# Tuning a minibinder against an SMI1/KNR4 family protein

The target is an SMI1/KNR4 family protein from Muribaculaceae, or possibly one domain of it: MPEGKIDSYKRYIDNETAENKELIYSGVNGYEKFFVINKINGEKSELWFFNWDGMPLLDIKLPELATSFDIDFRNHTLYTLNFKNDIFKKYDLKDILEGVSQ

The starting binder is a helical miniprotein of 94 residues: MSEERIKRLIKNAVEMVLEDGSPSPKLAEMIAKFGERIIEKNIKSEEEKREMKKKLGDAVDEVLDKYKDSDDPKVREVVRLLEEQFDKILGRRR

In silico complex, binder last:
Amino acid sequence: MPEGKIDSYKRYIDNETAENKELIYSGVNGYEKFFVINKINGEKSELWFFNWDGMPLLDIKLPELATSFDIDFRNHTLYTLNFKNDIFKKYDLKDILEGVSQ
Amino acid sequence: MSEERIKRLIKNAVEMVLEDGSPSPKLAEMIAKFGERIIEKNIKSEEEKREMKKKLGDAVDEVLDKYKDSDDPKVREVVRLLEEQFDKILGRRR
Repeated sequence: MPEGKIDSYKRYIDNETAENKELIYSGVNGYEKFFVINKINGEKSELWFFNWDGMPLLDIKLPELATSFDIDFRNHTLYTLNFKNDIFKKYDLKDILEGVSQ
Repeated sequence: MSEERIKRLIKNAVEMVLEDGSPSPKLAEMIAKFGERIIEKNIKSEEEKREMKKKLGDAVDEVLDKYKDSDDPKVREVVRLLEEQFDKILGRRR
């Protein structure tokens, strides 16, 4: 099973706002402590994390499109499906999720 | 894509989440729908699709049997979730 590599992400600090860009998104997943928006930027997904007050926490740029995704926060793993190429991948989020503000 | 390759792809995905012990209903649903999509994309005949779904179900069950008696309750829950989702996709159950 292929593992993906994440080279680009941004943690937001207190009171920092998300970039002022036109938003094109394909879905949203809700979790206990935050929700995650899948934004399509060209042919790739960006996963935007917000707390339930709407403050941005994290922006992850994936190397490809994720048609579907889910996150296991116990082992800090992101699972993605890209149905354009039929690839199911996992990404290690351990270091990325460390220190994320709520 | 060949029958063996389809089975291998899905068995590997199933095994990955079992080894990770990731008891997410959404993840189990994603994997089952992945299997269904690959069959639909690569097989034209409805009769052949039904046969391939049955064979995929048998292959997945074979993997699940290895883990169903795991000492780890999270792994047992992953087995249960995958059984539920694959039963739905394959038209087996209830």

The site is a patch of strands where the target's Tyr79, Leu81 and Phe88 offer a largely hydrophobic surface, accompanied by the acidic Asp70, Asp72 and Asp86. Target loops add Arg74, Asn75 and Phe83. The binder covers this patch mainly with helices 1 and 2 and the loop between them.

All structures and binding outcomes here are computed, not measured. Each round edits the working design, meaning the best so far, and is judged against it.

## Round 1: Met30Val

Is Met30Val expected to enhance or reduce affinity? It is expected to reduce it. On binder helix 2, Met30 rests against the target's Ser68 and Phe69, whereas the valine variant cannot be placed reliably. A short, branched side chain probably lacks the reach, so methionine stays.

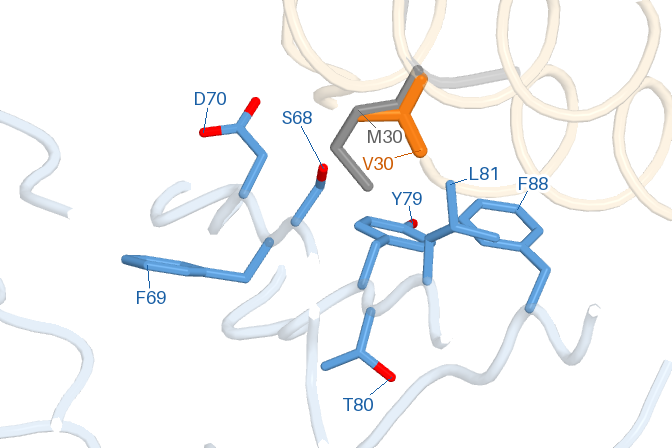
Met30Val is overlaid on the earlier pose, with the old side chain gray, the new one orange and target residues, including Ser68 and Phe69, blue. Throughout, dashed lines are the polar contacts of just the one model drawn; the text follows the consensus of the predictions, so the two can differ.

## Round 2: Lys26Phe

Would you call Lys26Phe a gain or a loss for binding? The prediction is a loss. Lys26, on binder helix 2, lies against the target's Asp70, and with phenylalanine the pose becomes uncertain. An acidic neighbor plausibly suits a flexible amine better than a nonpolar ring. Lysine is kept.

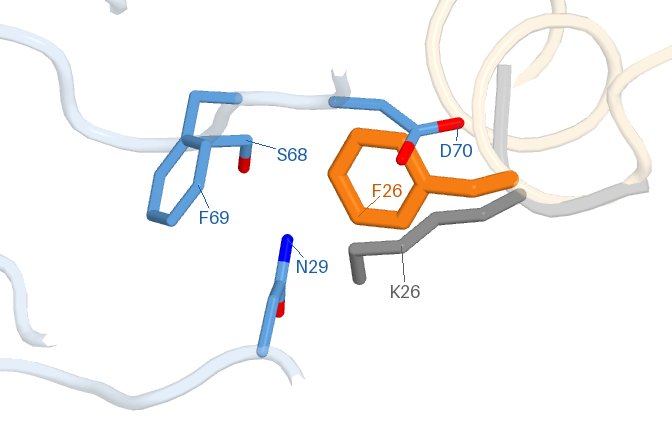
Lys26Phe is overlaid on the earlier pose near target Asn29, Ser68, Phe69 and Asp70.

## Round 3: Phe34Ile

Would Phe34Ile disrupt binding to the target? Yes, binding is predicted to suffer. Phe34 extends from binder helix 2 to the target's Leu81 and Asp86, but no dependable complex emerges with isoleucine. Hydrophobicity alone seems unable to replace the broad ring, which stays.

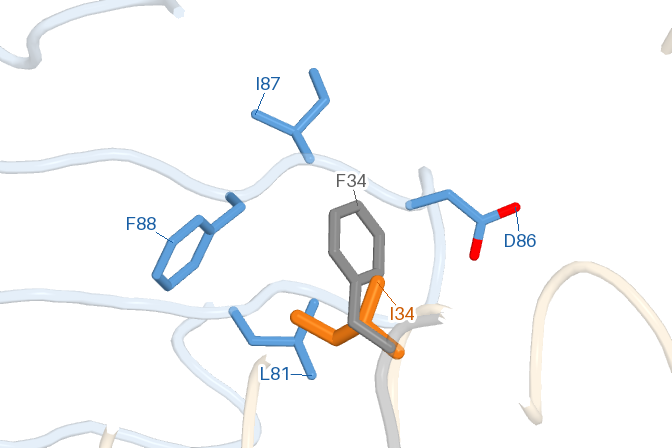
Phe34Ile is laid onto the earlier pose beside target Leu81, Asp86, Ile87 and Phe88.

## Round 4: Ala13Phe

Does Ala13Phe improve, impair or maintain binding? It likely impairs it, by the computation. Ala13 on binder helix 1 sits against the target's Phe88, and the variant has no trustworthy pose. Where a methyl group already reaches the target, a ring may simply not fit. Alanine remains.

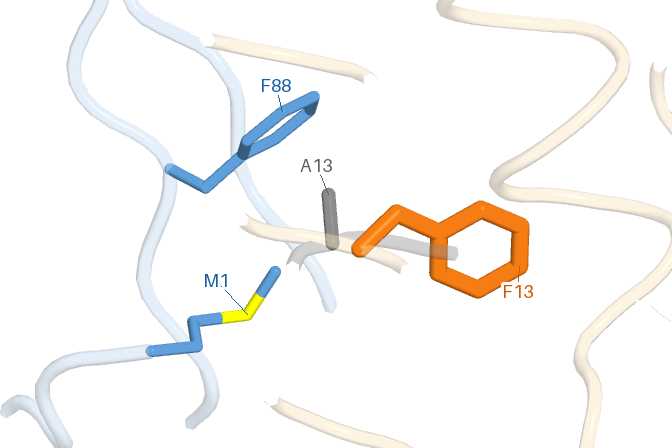
Ala13Phe is shown with target Met1 and Phe88.

## Round 5: Leu9Ala

What's the binding verdict on Leu9Ala? Very favorable, with much stronger predicted binding. Neither residue at this helix 1 position keeps contact with the target, so direct contacts do not explain the gain.

Elsewhere, binder Val17 now meets target Tyr79, and binder Lys41 gains a hydrogen bond to the backbone of target Lys84. Removing bulk may let the helices settle more snugly onto the site. Leu9Ala enters the working design.

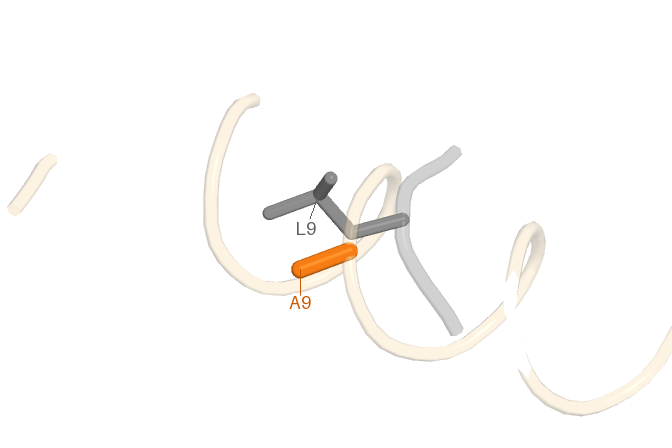
Leu9Ala is shown with no target residue near enough to draw.

## Round 6: Ser22Asn

Would the Ser22Asn variant bind less well than the working design? Yes, far less well, the prediction says. From the binder's loop, Ser22 hydrogen-bonds to the target's Asp72, Asn75 and Tyr79. Asparagine is also polar, yet yields no convincing pose. Its longer amide probably cannot fit a network arranged around a small hydroxyl, so serine stays.

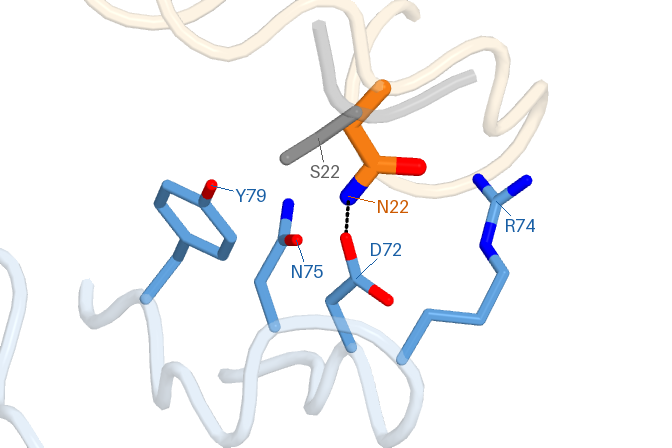
Ser22Asn appears among target Asp72, Arg74, Asn75 and Tyr79.

## Round 7: Lys74Leu

Should we expect Lys74Leu to raise or lower affinity? It is expected to lower it. Lys74 on binder helix 4 touches the target's Arg74, putting like charges close together. Leucine keeps the contact and removes the apparent repulsion.

However, binder Asp20 loses its hydrogen bond to target Tyr79, and binder Ser22 loses those to Asn75 and Tyr79. Both gain backbone hydrogen bonds, and binder Lys26 reaches target Asn29, but this seems too little compensation. The edit is dropped.

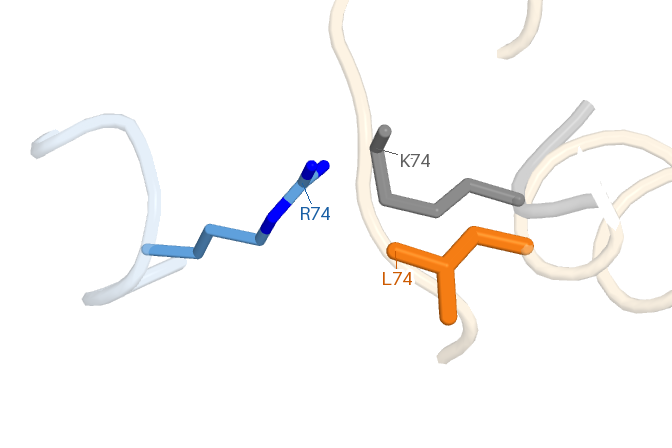
The binder's Lys74Leu is shown beside the target's Arg74.

## Round 8: Lys74Arg

In your view, is Lys74Arg a gain or a loss for binding? Seemingly a gain, as modelled. Like lysine, the new arginine lies against the target's Arg74 despite their shared charge, so the contacts leave the gain unexplained. The flat ends of arginines can stack, which is one possible reason. The working design now carries Leu9Ala and Lys74Arg.

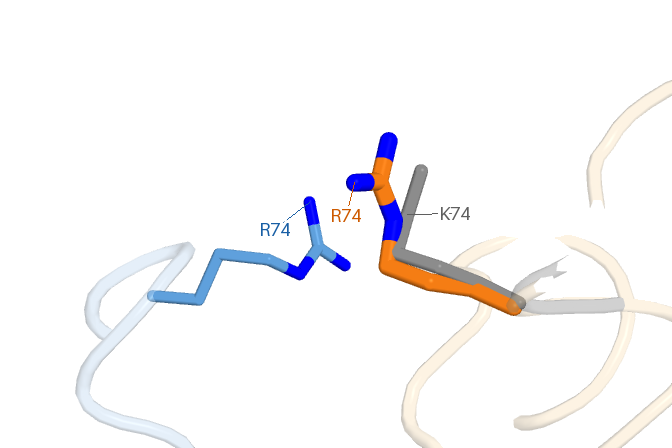
The binder's Lys74Arg is shown beside the target's Arg74.

## Round 9: Met16Trp, Asp20Tyr, Leu27Trp and Arg37Ile

Would Met16Trp, Asp20Tyr, Leu27Trp and Arg37Ile together disrupt binding? Yes, predicted binding is severely disrupted. On binder helix 1, Met16 touches target residues including Tyr79, Phe88 and Lys90, while Asp20 forms a salt bridge with Lys90. On helix 2, Leu27 covers target Tyr79 and Phe88, and Arg37 meets target Phe83.

The variant has no reliable placement. The added rings may crowd the interface, but no single edit can be blamed, and none is kept.

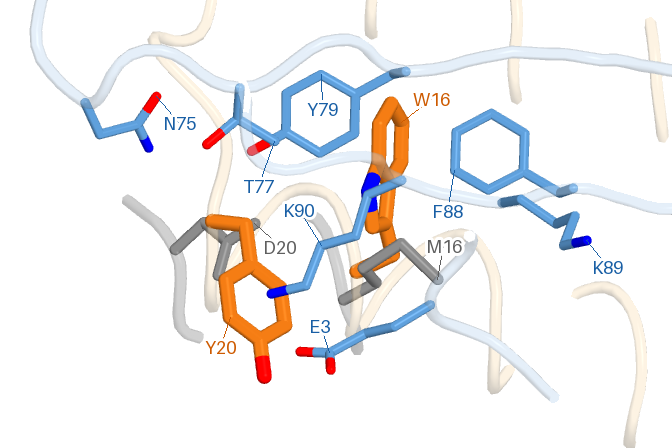
Met16Trp and Asp20Tyr are overlaid on the earlier pose near target Asn75, Tyr79, Phe88 and Lys90.

## Round 10: Lys41His

Would you estimate that Lys41His improves, impairs or maintains binding? It is predicted to impair it greatly. Lys41 on binder helix 2 forms a salt bridge with target Asp86 and hydrogen-bonds to the backbone of target Phe83 and Lys84. Histidine leaves the pose in doubt, presumably because it is shorter and mostly uncharged. Lysine is retained.

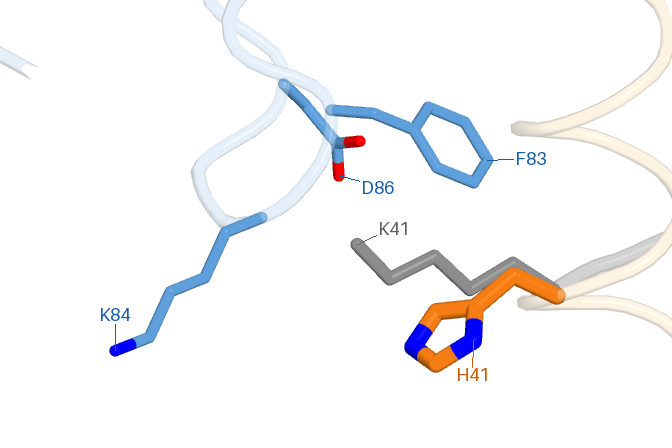
Lys41His is laid onto the earlier pose beside target Phe83, Lys84 and Asp86.

## Round 11: Ala13Met, Asp20Ser, Met30Val and Arg74Lys

What's the verdict on combining Ala13Met, Asp20Ser, Met30Val and Arg74Lys? Very unfavorable, with much weaker computed binding. The edits alter the binder's partners for target Phe88, Lys90, Phe69 and Arg74, respectively, and no credible complex results.

Met30Val fares poorly alone in round 1, and Arg74Lys undoes round 8. Both may contribute, though the four effects cannot be separated. All are discarded.

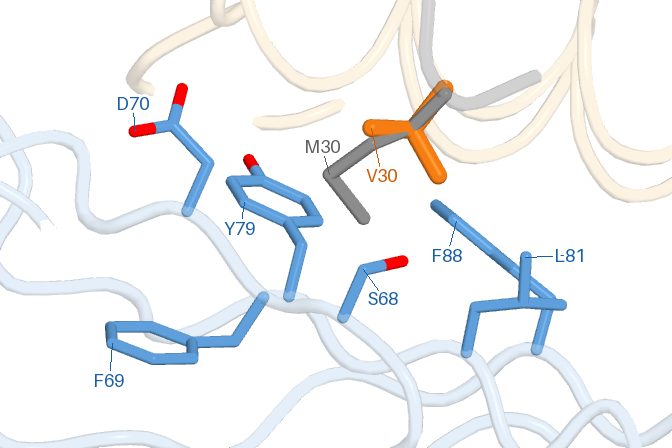
Met30Val is overlaid on the earlier pose near target Ser68, Phe69, Tyr79 and Leu81.

## Round 12: Arg37Met

Would the Arg37Met variant bind less well than the working design? Yes, it is predicted to bind far less well. Arg37 on binder helix 2 leans on the target's Phe83, while methionine gives no secure pose. A positive group may matter here, since it can interact favorably with an aromatic ring and target Asp86 is nearby. Arginine stays.

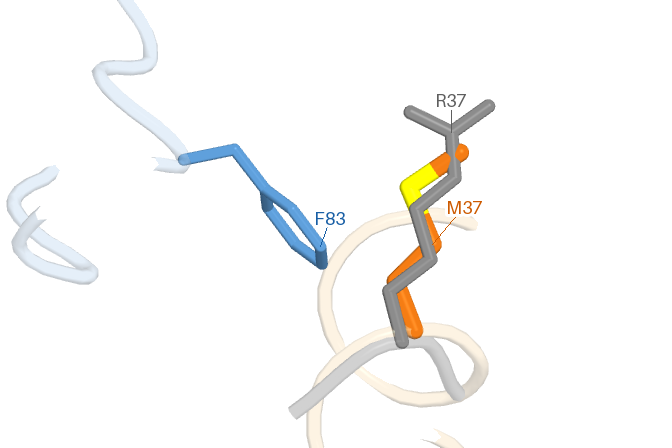
Arg37Met is shown with target Phe83.

## Round 13: Leu27Ile

Is Leu27Ile expected to be affinity-enhancing or affinity-reducing? It is expected to be reducing. Binder Leu27 touches the target's Tyr79 and Phe88; isoleucine keeps Tyr79 but trades Phe88 for Asp70. Binder Lys41 also loses its hydrogen bond to the backbone of target Lys84. Branching nearer the backbone may shift how helix 2 sits, and leucine is kept.

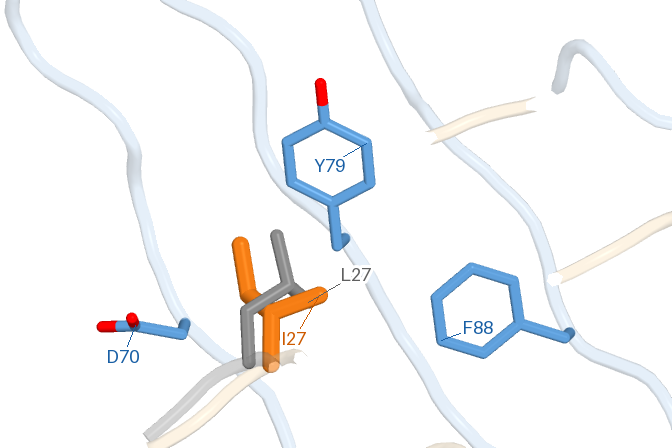
Leu27Ile appears with target Asp70, Tyr79 and Phe88.

## Round 14: Lys41Ile

Would you judge Lys41Ile a gain or a loss for binding? A large loss, by the prediction. Isoleucine's side chain can supply neither lysine's salt bridge to target Asp86 nor its hydrogen bonds to the target backbone, and the variant cannot be positioned with confidence. As with histidine, lost reach and charge are the likely causes. The working design is unchanged.

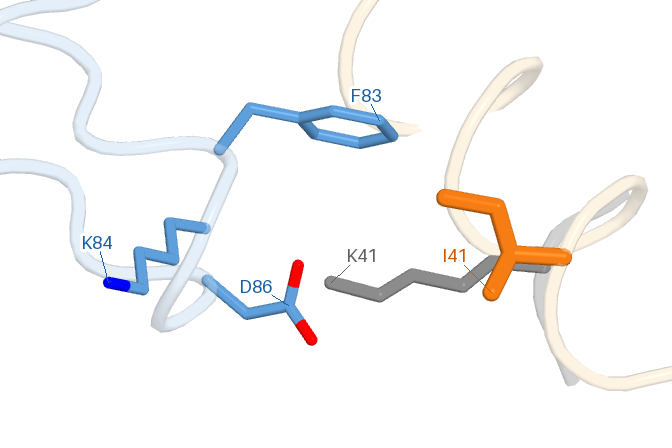
Lys41Ile is overlaid on the earlier pose beside target Phe83, Lys84 and Asp86.

## Round 15: Phe34Met

Would Phe34Met disrupt binding to the target? Yes, modelled binding falls sharply. Binder Phe34 now spans the target's Leu81, Asp86 and Phe88, and methionine lets go of Asp86. Other contacts vanish too: binder Met16 with target Lys89, binder Leu27 with target Phe88, and binder Lys41 with the backbone of target Lys84.

Taken with round 3, this suggests that the rigid ring helps seat the wider interface. Phenylalanine remains.

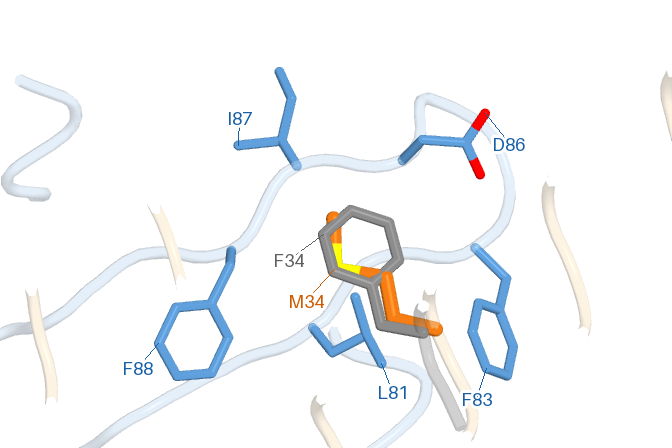
Phe34Met is shown among target Leu81, Phe83, Asp86, Ile87 and Phe88.

## Round 16: Val14Ala, Leu18Ile, Asp20Gly and Ile38Leu

Do Val14Ala, Leu18Ile, Asp20Gly and Ile38Leu together improve, impair or maintain binding? They are predicted to improve it. Binder positions 14 and 18, on helix 1, make no lasting target contact before or after. On helix 2, Leu38 touches target Asp86 as isoleucine does.

Binder Gly20 gives up aspartate's salt bridge to target Lys90 and its contacts with Tyr79, but keeps a backbone hydrogen bond to target Arg74 and adds one to Asn75. Glycine's flexibility may suit this end of helix 1.

Binder Leu27, Met30 and Phe34 gain contact with target Asp70, Leu81 and Ile87, respectively, while binder Met1, Met16 and Leu27 part from target Asp86, Tyr79 and Phe88. No edit can take the credit alone, and all four join the working design.

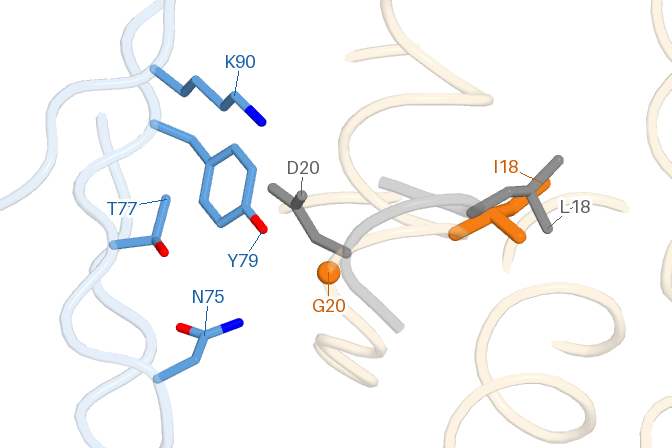
Asp20Gly and Leu18Ile are shown with target Asn75, Thr77, Tyr79 and Lys90.

## Round 17: Lys41Arg

What's the binding verdict on Lys41Arg? Indifferent, with no real change predicted. Arginine preserves lysine's contact and salt bridge with target Asp86 and adds a hydrogen bond to the backbone of target Phe83, to no clear benefit. Either long, positive side chain seems to serve, and the working design keeps lysine.

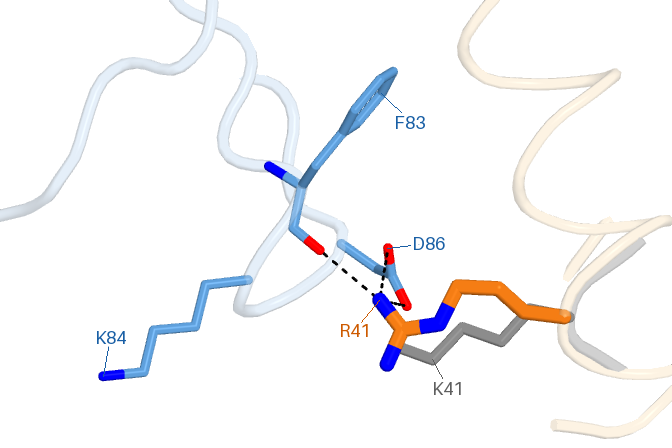
Lys41Arg appears beside target Phe83, Lys84 and Asp86.

## What this target wants from a binder

The best design comes from round 16 and carries Leu9Ala, Val14Ala, Leu18Ile, Asp20Gly, Ile38Leu and Lys74Arg. Its interface is confidently modelled, and it is predicted to bind far better than the start.

Its sequence is: MSEERIKRAIKNAAEMVIEGGSPSPKLAEMIAKFGERLIEKNIKSEEEKREMKKKLGDAVDEVLDKYKDSDDPRVREVVRLLEEQFDKILGRRR

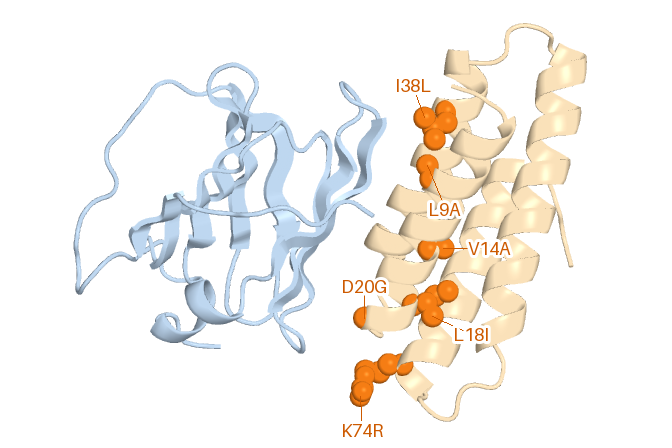
The whole final complex shows the target in pale blue and the binder in pale orange, with side chains that differ from the start as orange spheres.

Over the target's strands, the predictions favor hydrophobic side chains of particular shapes. These are the binder's small Ala13 against target Phe88, Leu27 against target Tyr79, the long Met30 reaching target Ser68 and Phe69, and the aromatic Phe34 over target Leu81 and Phe88.

Around that core, they favor a small hydroxyl at binder position 22 for target Asp72, Asn75 and Tyr79. They also favor long, positive binder side chains: Lys26 by target Asp70, Arg37 by target Phe83, lysine or arginine at 41 for target Asp86, and arginine at 74 despite the target's own Arg74. A small residue is preferred at binder position 9, even without direct contact, and the salt bridge from position 20 appears dispensable, at least alongside the other edits of round 16.

The same predictions argue against a bulky ring at binder position 13, branching near the backbone at 27, 30 or 34, and giving up the ring at 34. They also discourage a longer side chain at 22 and nonpolar replacements for the positive residues at 26, 37, 41 and 74.